The target is a Nudix hydrolase domain-containing protein from Pseudomonadota. The site is an exposed strand edge, together with the loops and short helix around it, and the binder is a 74-residue minibinder. Every structure and binding outcome here comes from a computational model, and none has been measured.

Target sequence: MHNQAICEAHPASQGEREVVAAILTHLGRVGLFRRSARVTGDVGYWHCITGFLPVAADPLKHAILEIWEETNIAESRLELSKRTILDLKSEDGKLWRVHAFHFQSQVDAVHLNWENDACCWVQVEQIGALATVSWFEKVLEALLVI

Starting binder: QKSLVMVLRNPGINVTIRDDDPVLTRRFPTEGKSVEEVKAELEAYAAELGEEQREEMEELIPVMIGQLEAERAQ

Here is the predicted structure of the unmutated complex.
């Protein structure tokens, strides 16, 4: 019943990175955040709330923490609409496991921390007028934010 | 930490600028104005900002005007 050999034959983690990605909406508009000059990678590109997932952390709780830290929107103002997991490959060949969440927010007022330097709340049809990170559309589609 | 937030909040557009402690929100009413008038007012305000925030606002102005146009057509 408890065959350890089967568990040990499981492929070792191949250096996958796990992240959370939280798309916020308010009254049908998507919150977009511009990456500041102080972040690593994709400076000046628009995205959602993201962060590395610490080992053994709960993805949902961590996404809520990242939202609070980066926007000052409290958990009590958020309603989870959908969650899913994406496995994405970046251009440098690294594999990313993305824990994606769609939250509806009761507010659009934000207090940005150092990670993002601008925010707008736009209809989905207007997102294409901004330069977004390369994976953003895939996350939008997976969450059916459309 | 400086930041800029723009939101279409009908019948107006809110621009919120944070520069350390002070938070300044300027509202640009849109009711009764052409899209061109609203755009000109936003551009005039952007020209008063420091270079970084001006560039951010100038990137967002077309997006906000596009949203205003789309909502008026409905």

The binder's first strand pairs with the target backbone at D117 and C119, while its second helix lies across target residues R34, W46, V122 and L130. Each variant is made from, and compared with, the parent sequence, meaning the best design so far. Mutations are always in the binder, and the partners they contact belong to the target.

## Variant 1: E59Q

E59, in the second helix, forms a salt bridge with target R34, hydrogen-bonds to W46 and packs against W46 and L130. With glutamine here, predicted affinity is essentially unchanged, and the parent stays. Q59 only grazes these residues, so the salt bridge appears dispensable.

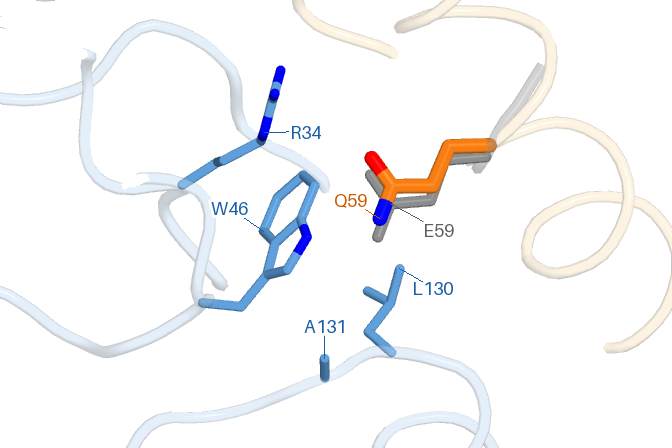
E59Q near target R34, W46 and L130, with the old side chain gray, the new one orange and target residues blue. The close-ups each come from a single predicted structure, whose polar contacts are dashed; the discussion ignores those that don't recur across predictions.

## Variant 2: Q53H

Q53, in the same helix, has no lasting contact with the target. The predicted effect is positive, and H53 enters the parent sequence. Histidine makes no steady contact either, so the interface does not explain the gain.

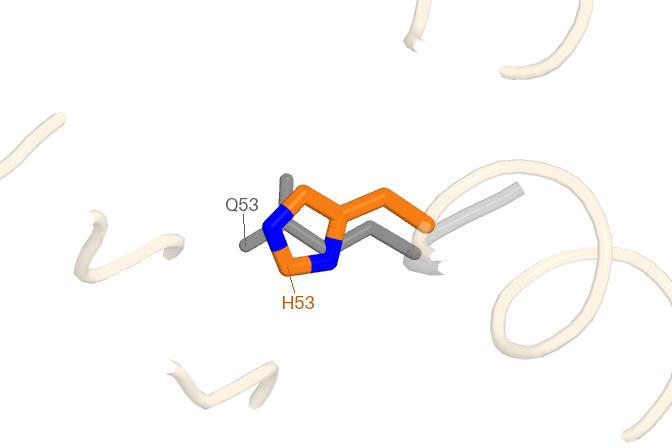
Q53H, with no target residue near enough to draw.

## Variant 3: E59R

Arginine replaces the glutamate that pairs with target R34 and rests on W46 and L130. Predicted affinity decreases sharply. R59 loses those contacts and places its positive charge beside R34, so repulsion is the likely cause.

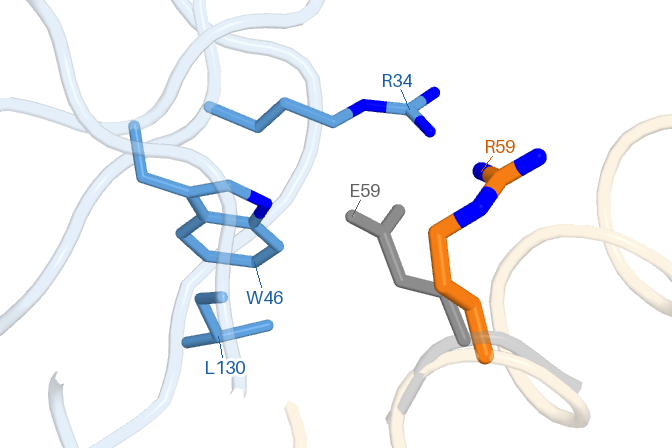
E59R with target R34, W46 and L130.

## Variant 4: Q1N/S3W

At the binder's N-terminus, Q1 hydrogen-bonds to the backbone of target L112 and touches N113 and W114. S3, in the first strand, lies against L112 and D117. This variant is expected to be a much stronger binder and becomes the parent.

N1 hydrogen-bonds to target R38 and packs on W114. W3 covers H111, L112 and D117 and hydrogen-bonds to the L112 backbone. The large indole plausibly buries more of this loop, although the two mutations share the credit.

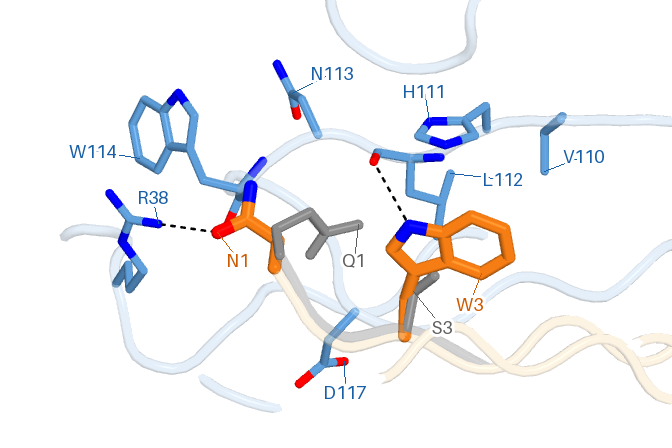
Q1N/S3W with target R38, H111, L112, W114 and D117.

## Variant 5: V7T

V7, in the first strand, makes only glancing contact with target D108 and W121. The predicted effect is strongly negative. T7 touches them just as lightly, so the contacts offer no explanation. A hydroxyl in place of a methyl may disturb the binder's own packing.

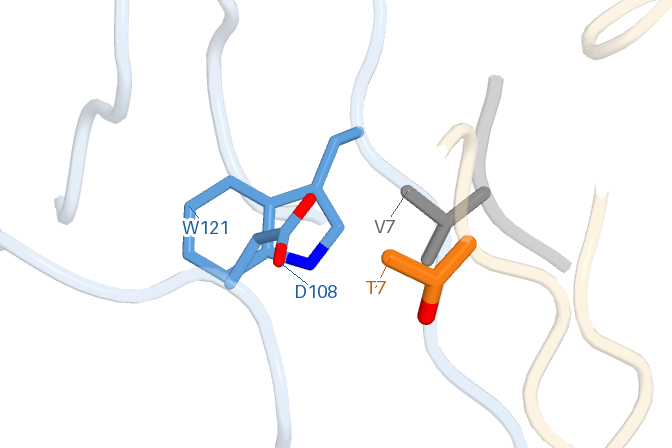
V7T with target D108 and W121.

## Variant 6: E59T

A short, neutral side chain replaces the glutamate that engages target R34, W46 and L130. Predicted affinity holds level, and the parent is kept. T59 hardly reaches these residues, but binder E55 now forms a salt bridge with R34, which may compensate.

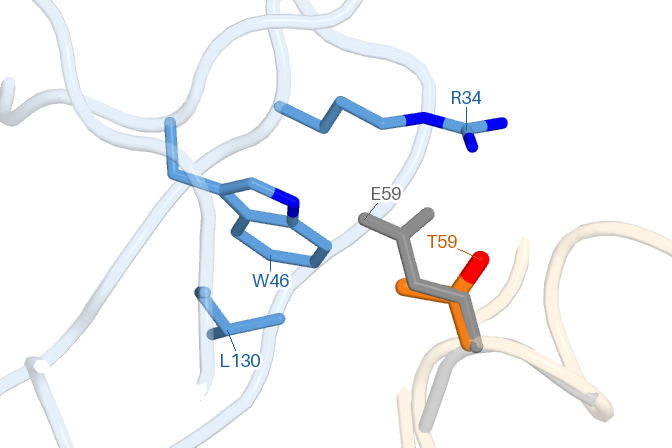
E59T with target R34, W46 and L130.

## Variant 7: L4V/R18N/E71R

L4 pairs through its backbone with target D117 and C119, R18 in the second strand leans on H111, and E71 near the C-terminus forms a salt bridge with R29. Predicted affinity decreases greatly. The model finds no reliable binding arrangement, so new contacts cannot be read. Repulsion between binder R71 and target R29 is one possible cause.

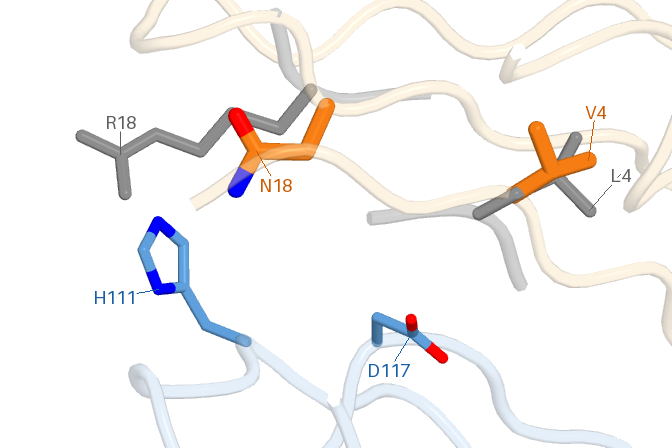
L4V and R18N, superimposed on the parent's pose, with target H111 and D117.

## Variant 8: W3S/V5T/E59Q

W3 covers target H111, L112 and D117, V5 packs against V110 and C119, and E59 engages R34, W46 and L130. The result is expected to be a far weaker binder.

S3 loses H111 and the hydrogen bond to L112, T5 loses V110, and Q59 keeps only the hydrogen bond to W46. Since E59Q alone is neutral in an earlier parent, reduced packing along the strand is the likelier cause.

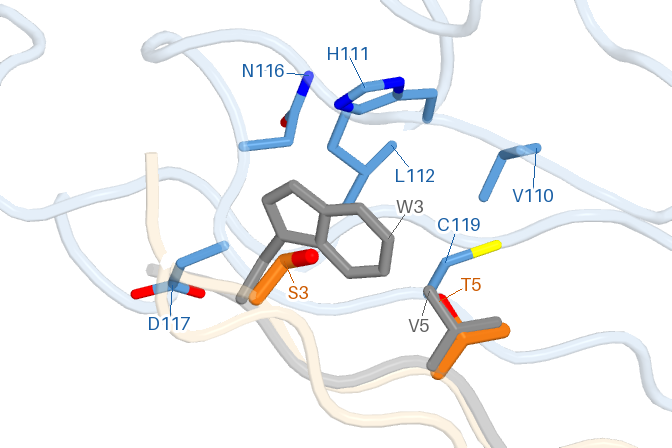
W3S and V5T with target V110, H111, L112, D117 and C119.

## Variant 9: V7T/E55A

V7 brushes target D108 and W121, while E55 in the second helix has no stable partner. The predicted effect is strongly negative. T7 now packs against D108, and A55 makes no steady contact. V7T does similar harm alone, so it probably accounts for the loss.

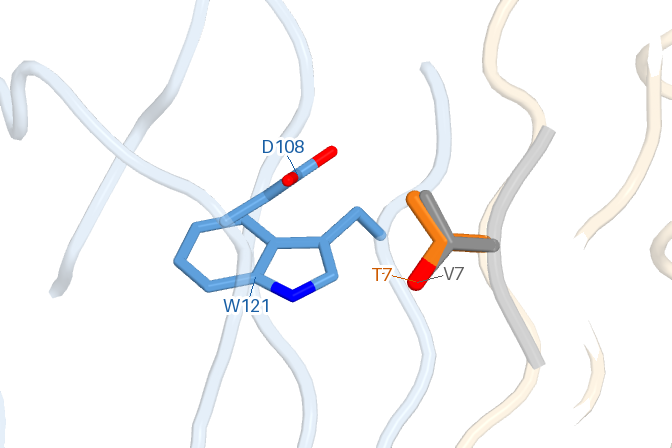
V7T with target D108 and W121.

## Variant 10: E59V/Q67S

E59 contacts target R34, W46 and L130. Further along the helix, Q67 packs against V122, Q123 and Q126 and hydrogen-bonds to the Q123 backbone. Predicted affinity barely moves, and neither mutation is kept.

V59 only skims W46 and L130, while S67 hydrogen-bonds to Q123. New packing by binder V7 and V63 may offset the lost contacts.

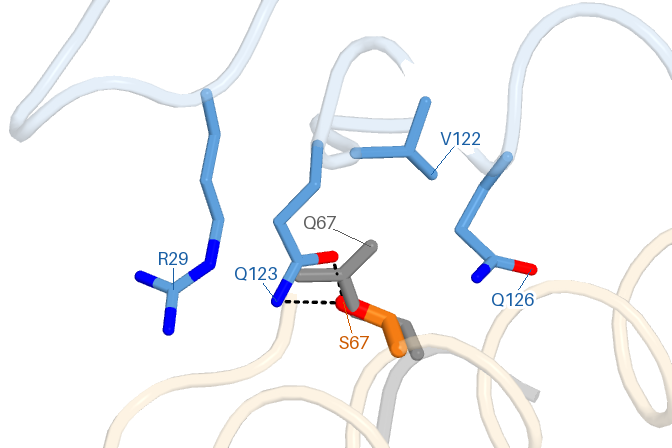
Q67S with target R29, V122, Q123 and Q126.

## Variant 11: E56T/Q67M/A70E

E56 forms a salt bridge with target R34 but also sits near the like-charged D117. Q67 lies on V122, Q123 and Q126, and A70 grazes Q123 and Q126. Predicted affinity increases, and all three mutations pass into the parent.

T56 hydrogen-bonds to and packs against R34 without bringing a negative charge near D117. M67 lays its flexible, nonpolar chain on R29, V122 and Q126. These two changes may outweigh the placement of E70 near the acidic target E125, but none is tested alone.

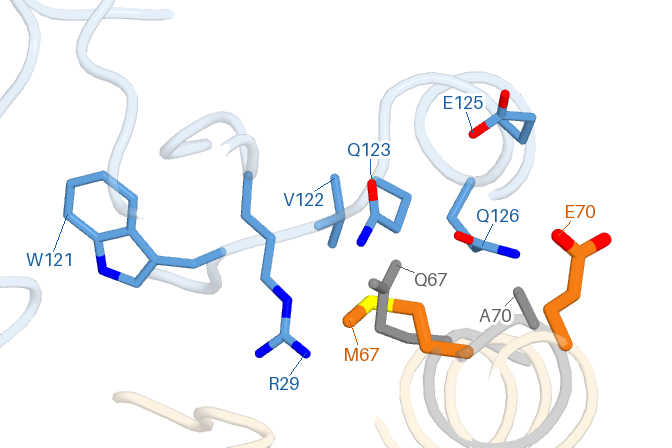
Q67M and A70E with target R29, V122, Q123, E125 and Q126.

## Variant 12: G66N/E71D

G66, in the second helix, scarcely meets target Q126, and E71 pairs with R29. The predicted effect is neutral, so the parent stands. N66 adds no real contact, and D71 preserves the salt bridge, suggesting that either acid can serve.

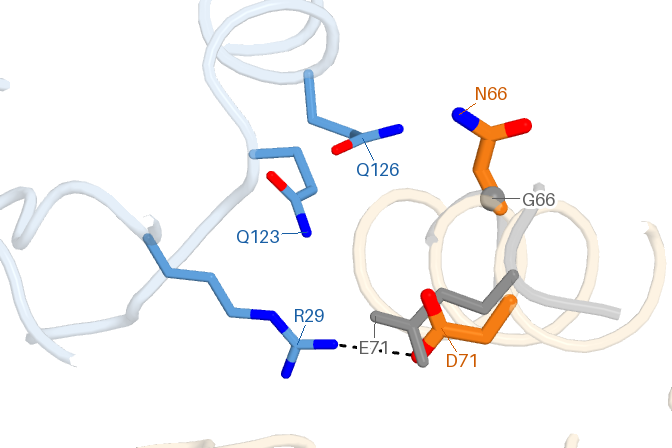
G66N/E71D with target R29, Q123 and Q126.

## Variant 13: R18S/L60E/E71R

R18 rests on target H111, L60 sits in the nonpolar patch of W46, C120 and L130, and E71 pairs with R29. A much weaker binder is expected.

The binder adopts a different pose, in which none of the three new residues holds a contact. Burying a charge at position 60 and facing target R29 with another arginine are both plausible causes.

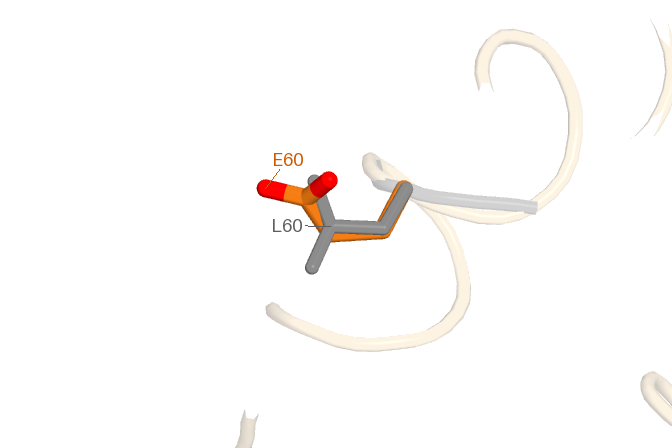
L60E with the two binders superimposed and no target residue near enough to draw.

## Variant 14: V5P/R18V/E59D

V5 packs against target V110 and C119, R18 against H111, and E59 against W46 and L130 while pairing with R34. Predicted affinity decreases steeply.

The pose shifts: V18 now pairs with the target backbone at D117, P5 touches I146, and D59 has no steady partner. Proline lacks a backbone NH and fits strands poorly, so it may disrupt the original pairing.

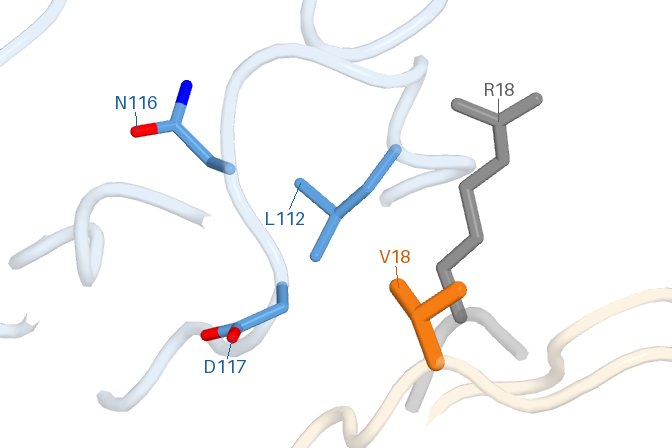
R18V with the two binders superimposed, beside target L112, N116 and D117.

## Variant 15: W3P

W3 spans target H111, L112 and D117 and hydrogen-bonds to the L112 backbone. The predicted effect is negative. P3 still touches L112 and D117 but loses H111 and the hydrogen bond, and binder N1 releases R38 and W114. Tryptophan may therefore both cover the loop and steady the N-terminus.

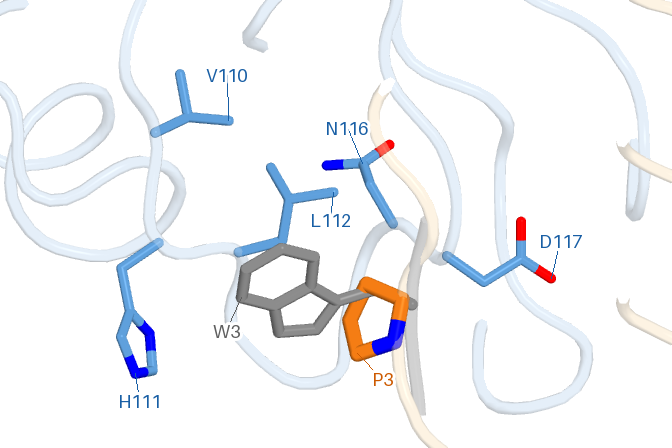
W3P with target H111, L112 and D117.

## Variant 16: R18D/E59K

R18 packs against target H111, and E59 contacts R34, W46 and L130. This variant is expected to be a weaker binder. D18 and K59 retain only faint contact with H111 and L130, respectively. Lysine may be unwelcome near R34, as arginine appears to be, though R18D could also contribute.

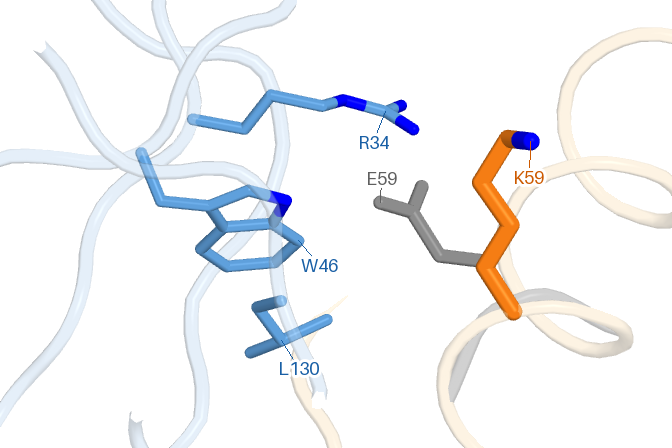
E59K with target R34, W46 and L130.

## Variant 17: E59D/E70K

E59 bridges to target R34 and touches W46 and L130, while E70 sits near the like-charged E125. Predicted affinity stays about the same, and the parent is retained. D59 barely reaches R34 and L130, whereas K70 gains a salt bridge with E125. The changes may cancel, or both may matter little.

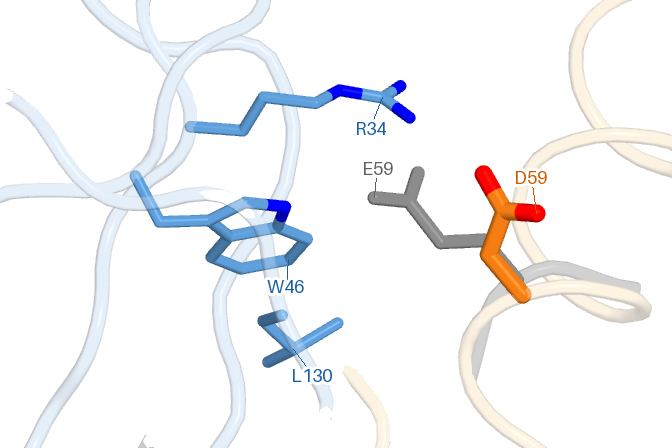
E59D with target R34, W46 and L130.

## What the target favors

The best design is variant 11, which carries Q1N/S3W/Q53H/E56T/Q67M/A70E relative to the start. It is expected to be a much stronger binder, and the model is confident in its interface.

Final binder: NKWLVMVLRNPGINVTIRDDDPVLTRRFPTEGKSVEEVKAELEAYAAELGEEHRETMEELIPVMIGMLEEERAQ

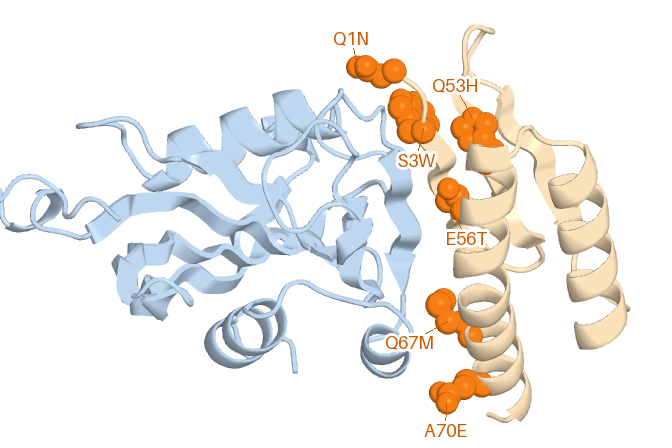
The final complex, with the target pale blue, the binder pale orange and side chains that differ from the start as orange spheres.

The predictions favor an intact first strand, with binder L4 and M6 pairing along the target backbone at D117 and C119. Around it, they favor tryptophan at position 3 over target H111 and L112, accompanied by N1, and valine at positions 5 and 7. On the helix, the preferred design has nonpolar L60 against target W46, C120 and L130, M67 against V122, neutral T56 beside R34, and an acid at 71 facing R29. Support for these helix choices comes from combined mutations, while the benefit of H53 is unexplained.

Binder position 59 tolerates the acidic and neutral residues tried, but the predictions disfavor a positive charge there, next to target R34. They also argue against proline in the first strand and threonine at position 7, and, less certainly, against a charge at 60 or arginine at 71.